# A minibinder against a DUF3310 domain-containing protein

Target, the DUF3310 domain-containing protein: MDKPDKPTDPKHYNQLKIQPRDYITKNKLDYNEGNVIKYVSRWRSKNGLEDLYKAKNYLDYLIAEEEAKKPKK

Starting minibinder, 89 residues: MYDKEYQNLIDKFRDYLKNGSPSYEELAKMMLNVDGIEDEDVDLSFEMLVNSFVKILKKKGFSEKRIRKGLKKVFKVYKKLRAELLAAQ

This is the structural model for those sequences.
């Protein structure tokens, strides 16, 4: 009776009720934003702590991009 | 802190749009070095990359159609190069 609704994403996303691809693509998230969401979404089912560090690195890139837009002094 | 290879790729792709070089093959070789493009998530990674390139390069006056078309061709070459590298290992 219970079937997967969409056979379109890798197995490490199967337990998620909202697929990261759907969220990322519908909101047109960029590479840094999308990778934060990707790695935070999959870490328990894939690479664990390493994926959390990757998500942190991409979040740090987002912060650095935003800081670079500020005028100096 | 930017991923160095990501920044290099967008800069060189912009050069491609302006000047017709580097080639698709050269750009695809650079894409091999970009962090976050993983074989099991490659289509998602590509969509995120396209979204970034469109956001950045449209602000510089480039056509979204040209950006998407060029990236699609680069990605085709990337997939071929990646497959060859994996078969060689």
């Amino acid at each position: 009776m219970d079937k997967p609704d969409k056979p379109t994403d890798p197995k490490h996303y199967n337990q998620l009720k909202i697929q990261p691809r759907d969220y990322i693509t519908k909101n047109k998230l960029d590479y840094n934003e999308g990778n934060v969401i990707k790695y935070v979404s999959r870490w328990r089912s894939k690479n664990g702590l390493e994926d959390l560090y990757k998500a942190k690195n991409y979040l740090d890139y987002l912060i650095a991009e935003e800081e670079a837009k500020k005028p100096k002094k | 802190m930017y991923d160095k290879e990501y920044q290099n790729l967008i800069d060189k792709f912009r050069d491609y749009l302006k000047n017709g070089s580097p080639s698709y093959e050269e750009l695809a070789k650079m894409m091999l070095n970009v962090d976050g493009i993983e074989d099991e998530d490659v289509d998602l990674s590509f969509e995120m990359l396209v979204n970034s390139f469109v956001k950045i390069l449209k602000k510089k006056g480039f056509s979204e159609k040209r950006i998407r078309k060029g990236l699609k061709k680069v990605f085709k070459v990337y997939k071929k190069l990646r497959a060859e590298l994996l078969a060689a290992q």

The site is mostly helical. Target Tyr31, Ile24 and Gly34 form its center, flanked by the target's basic residues Arg21, Lys38, Arg42 and Lys46 and its aromatic pair, Tyr58 and Tyr61. The binder meets them mainly with its N-terminus, an acidic loop and helix 3.

All structures and changes in binding described here are computed by a model, not measured. Each round edits the reference, meaning the best design so far.

## The acidic loop and the center of helix 3

Round 1 pairs G36L with D41L and gives a far poorer predicted binder. Binder Asp41 hydrogen-bonds to target His12 and Tyr13 and forms a salt bridge with target Arg42, whereas leucine offers only nonpolar contact. Position 36 also loses its backbone hydrogen bond to target Lys38, so either edit could be responsible.

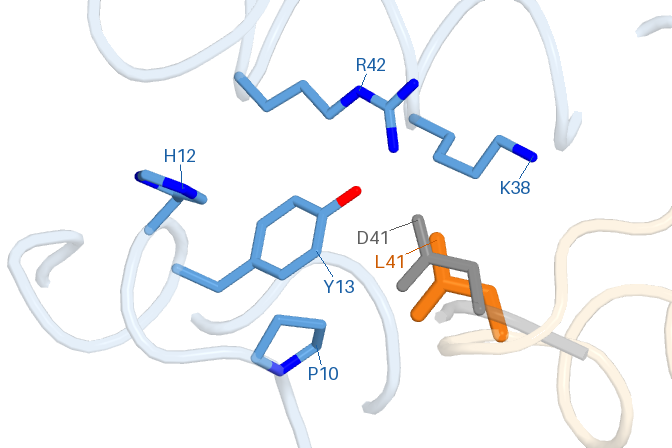
D41L beside target His12, Tyr13 and Arg42, with the old side chain gray, the new one orange and target residues blue. The close-ups each come from a single predicted structure, whose polar contacts are dashed; the text goes by what most predictions agree on, which may be fewer bonds.

In round 2, Y2F and M48I make a poorer predicted binder. Binder Met48 lies against target Ile24, Tyr31, Gly34 and Asn35, sharing a main-chain hydrogen bond with that tyrosine. Isoleucine loses the bond and the asparagine contact, perhaps because its branched shape suits this helix less well. Binder Phe2 settles against target Tyr31 and Asn32.

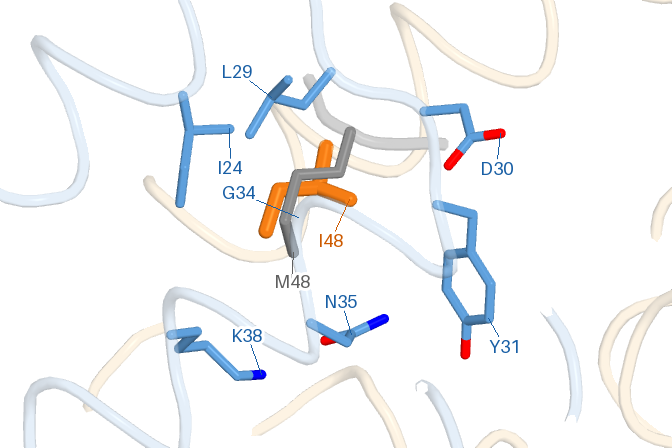
M48I among target Ile24, Tyr31, Gly34 and Asn35.

Round 3, E38Q with D41V, yields a poorer predicted binder. Binder Glu38 forms salt bridges with target Lys38, Arg42 and Lys54, but glutamine finds no lasting partner, and binder Val41 gives up the aspartate's polar bonds. Removing two negative charges probably makes the loop a worse match for this basic surface.

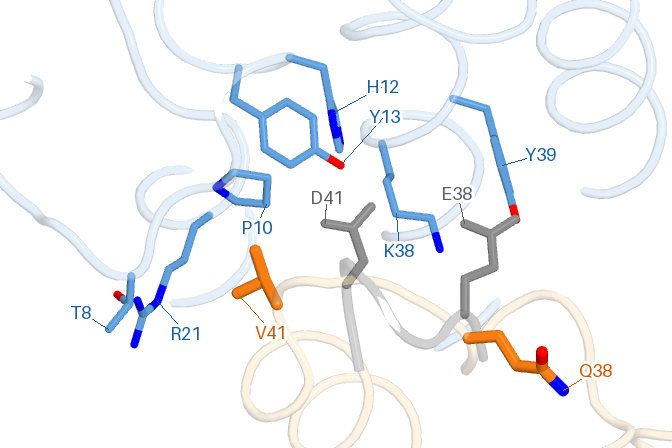
D41V and E38Q near target Pro10, Arg21, Lys38 and Tyr39.

With Y2F and M48G, the round 4 design is a far poorer predicted binder. The model cannot place it reliably, so its contacts are unknown. Glycine removes the side chain and tends to destabilize helices, a plausible cause.

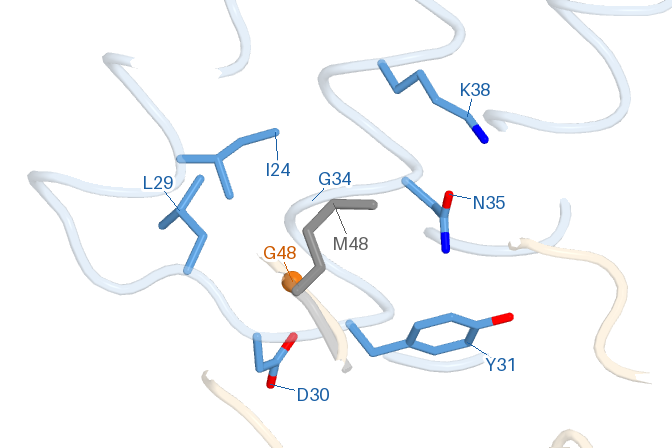
M48G with target Ile24, Tyr31 and Gly34.

## Around target Tyr31

Round 5 combines D35E and K55D, producing a poorer predicted binder. Binder Glu35 hydrogen-bonds to target Tyr31 but lacks the aspartate's links to target Lys54 and Tyr58. Binder Asp55 loses the lysine's bond to the backbone of target Lys28, and may be repelled by target Asp30.

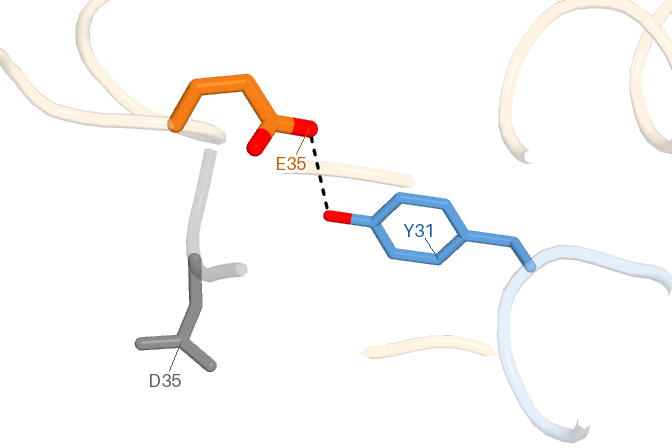
D35E beside target Tyr31, with the old binder overlaid on the new pose.

D35F and M48Q, in round 6, give a far poorer predicted binder. Binder Gln48 retains most of methionine's contacts and adds hydrogen bonds, though these may not repay the cost of burying an amide. Binder Phe35 rests on target Tyr31 while several polar contacts along the loop disappear. The two effects cannot be separated.

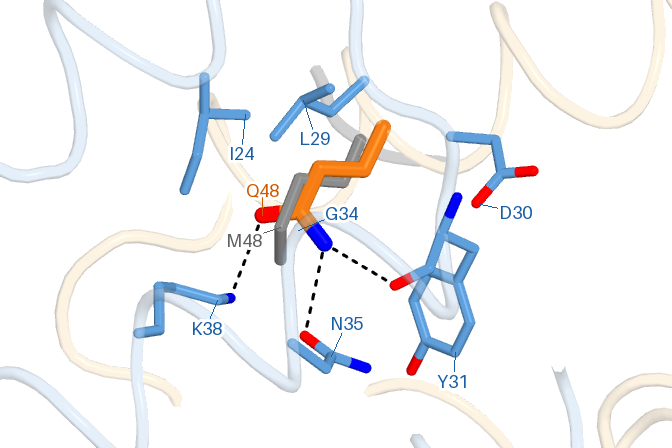
M48Q among target Ile24, Tyr31, Gly34 and Asn35.

Round 7 introduces Y2F and S52Q, and the result is a far poorer predicted binder. Position 2 only grazes the target with either ring. Binder Ser52 hydrogen-bonds to the backbone of target Tyr31, whereas glutamine simply leans on target Asp30 and Tyr31. The lost bond is the likelier explanation.

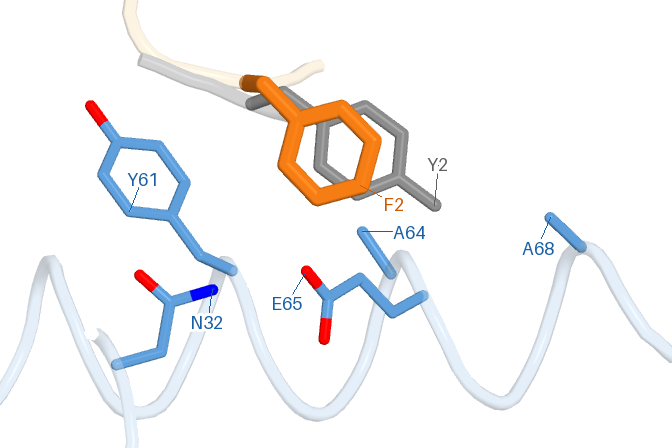
Y2F near target Asn32, Tyr61 and Glu65.

In round 8, I37A with M48G makes a far poorer predicted binder. No dependable complex emerges to show what becomes of either position's backbone bond to target Tyr31. Both designs with binder Gly48 behave this way, which casts suspicion on the glycine.

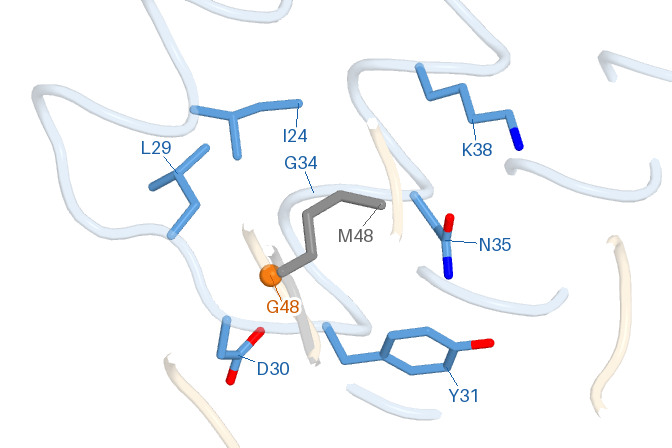
M48G facing target Ile24, Tyr31 and Asn35.

## The N-terminus and the acidic loop

Round 9, D3M with E40D, gives a better predicted binder, which replaces the starting design as the reference. Binder Asp3 touches target Tyr61, while methionine reaches target Tyr58 too, plausibly because a flexible nonpolar chain suits aromatic rings. Binder Asp40 keeps the glutamate's salt bridge to target Lys46 but leaves target His12. Either edit may supply the gain.

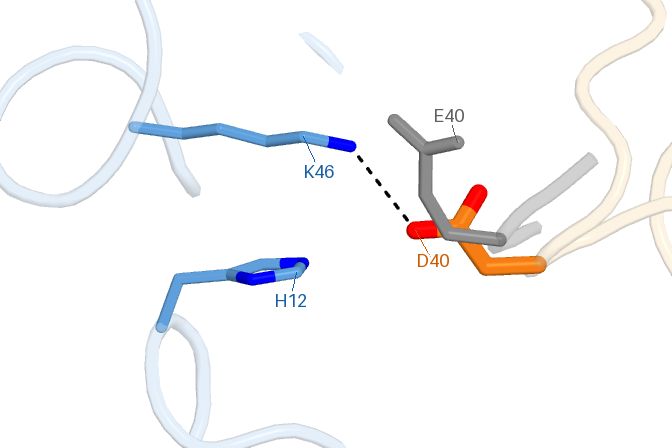
E40D beside target His12 and Lys46.

Y6M and M48A, in round 10, leave predicted binding about the same, and the reference stands. Binder Met6 keeps the tyrosine's contact with target Tyr31 but not with target Tyr61. Binder Ala48 no longer reaches target Ile24 or Gly34, yet preserves the main-chain bond. Helical geometry may therefore matter more than bulk here, although new contacts from binder Met1 could mask a loss.

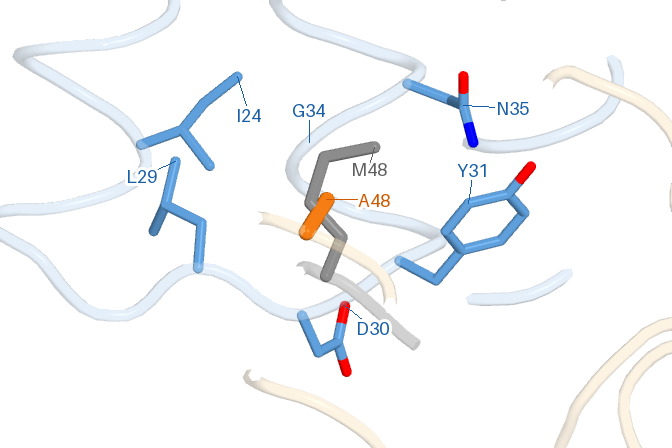
M48A among target Ile24, Tyr31 and Gly34.

Round 11 applies D35I and I37Y, giving a comparable predicted binder that is not kept. Both positions lose their hydrogen bonds to the target. Meanwhile the backbone of binder Val34 bonds to target Tyr31, and binder Asp39 and Asp40 replace binder Glu38 at target Lys38. The loop appears to compensate by exchanging partners.

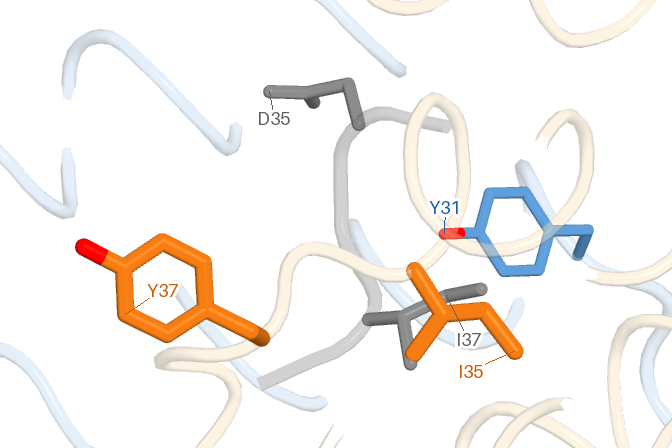
D35I and I37Y beside target Tyr31, with the old binder overlaid on the new pose.

In round 12, Y2F and D35I produce a better predicted binder, and both are carried forward. The binder shifts on the target, and the ring at position 2 moves from target Asn57 to target Tyr61. Binder Ile35 makes little contact, and the loop exchanges partners as in round 11. That comparison suggests a benefit from binder Phe2 in this setting, from retaining binder Ile37, or from both.

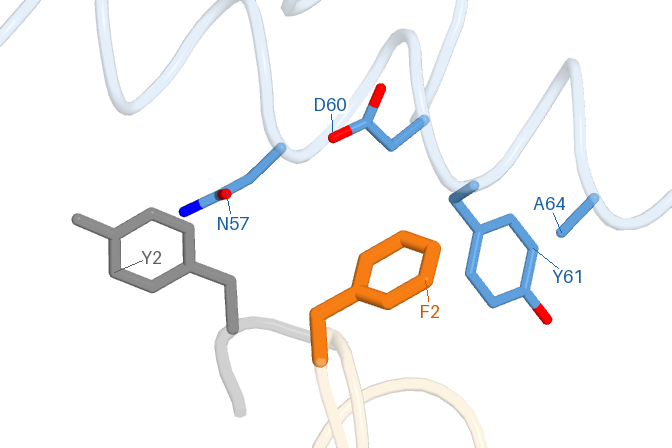
Y2F near target Asn57 and Tyr61, with the old binder overlaid on the new pose.

## Along helix 3

Round 13 joins Y6M to K55R, and this better predicted binder becomes the reference. Binder Lys55 by now pairs with target Asp30; arginine, with its broad charged group, bridges target Glu65 as well. As in round 10, binder Met6 gives up target Tyr61 while binder Met1 engages target Asn32, Ala64 and Glu65. The added salt bridge plausibly helps, but neither edit is tested alone.

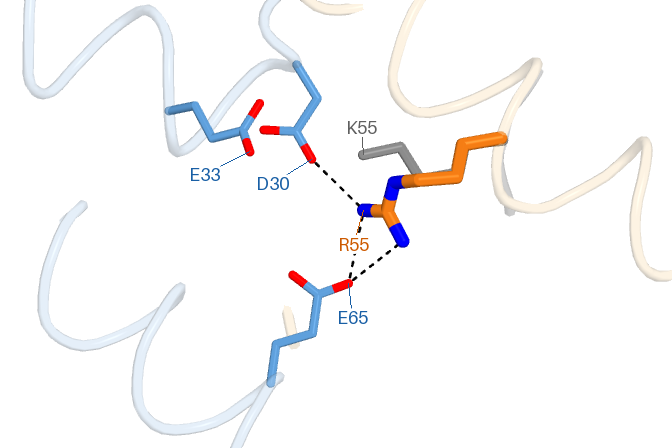
K55R with target Asp30, Glu33 and Glu65.

With M1Q and S52H, round 14 is about as good a predicted binder as the reference, which stays. Binder Gln1 loses the methionine's contacts, perhaps offset by binder Phe2 meeting target Tyr31, Tyr58 and Tyr61. Unlike glutamine at position 52, histidine keeps the bond to the backbone of target Tyr31, which may explain why it is tolerated.

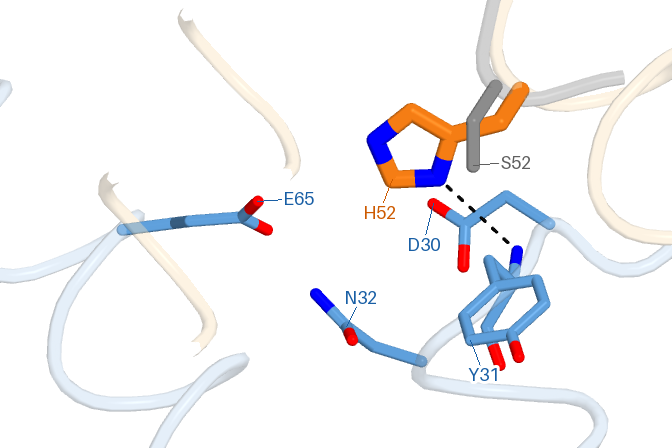
S52H beside target Asp30, Tyr31 and Asn32.

Round 15, L44F with S45D, yields a far poorer predicted binder. Binder Phe44 adds target Thr25 and Lys38 to leucine's contacts, and binder Asp45 pairs with that lysine, which serine scarcely reached. However, binder Asp40 loses its salt bridges to target Lys38, Arg42 and Lys46. The local gains seem to come at the loop's expense.

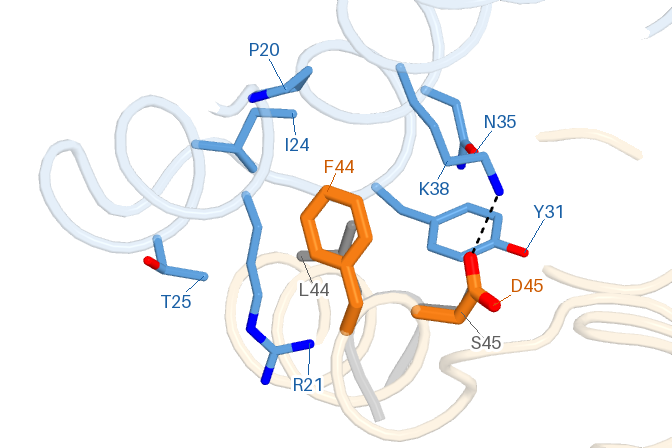
L44F and S45D near target Arg21, Ile24, Thr25 and Lys38.

D41W and N51H make round 16 a poorer predicted binder. Binder Trp41 lies against target Pro20 and Arg21 but forfeits the aspartate's salt bridge to that arginine. Binder His51 still touches target Lys28, without asparagine's hydrogen bonds to the backbone of target Lys28 and Leu29. Either polar loss could account for the decline.

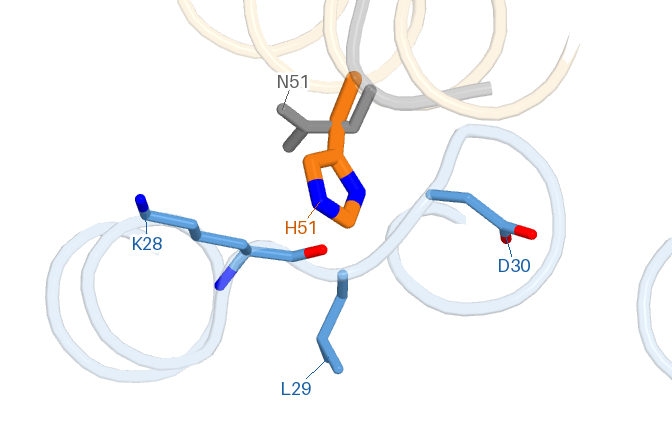
N51H beside target Lys28, Leu29 and Asp30.

## The whole interface

The best design is that of round 13, a far better predicted binder than the start. It carries Y2F, D3M, Y6M, D35I, E40D and K55R.

Its sequence: MFMKEMQNLIDKFRDYLKNGSPSYEELAKMMLNVIGIEDDDVDLSFEMLVNSFVRILKKKGFSEKRIRKGLKKVFKVYKKLRAELLAAQ

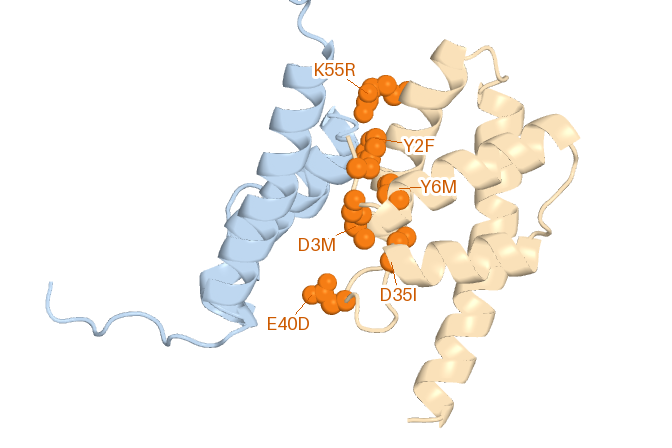
The final complex, with the target pale blue, the binder pale orange and side chains that differ from the start as orange spheres.

The predictions favor a binder that surrounds target Tyr31 with nonpolar side chains, here binder Met6, Val34, Met48 and Leu49, with binder Leu44 against target Ile24. They also favor hydrogen bonds to the target backbone from binder Asn51, Ser52 and the main chain of position 48. Alanine at 48 and histidine at 52 preserve these bonds and appear tolerated.

At the edges, the preferred designs match charge. Binder Asp39, Asp40 and Asp41 face the basic patch, and binder Arg55 faces target Asp30 and Glu65. A nonpolar N-terminus covers the region around target Tyr61, while binder position 35 need not be acidic.

Because edits come in pairs, the cautions are inferences. In the binder, the predictions disfavor glycine, isoleucine or glutamine at 48, glutamine at 52, hydrophobic replacements at 41, an acid at 55, and added bulk at 44 together with an acid at 45.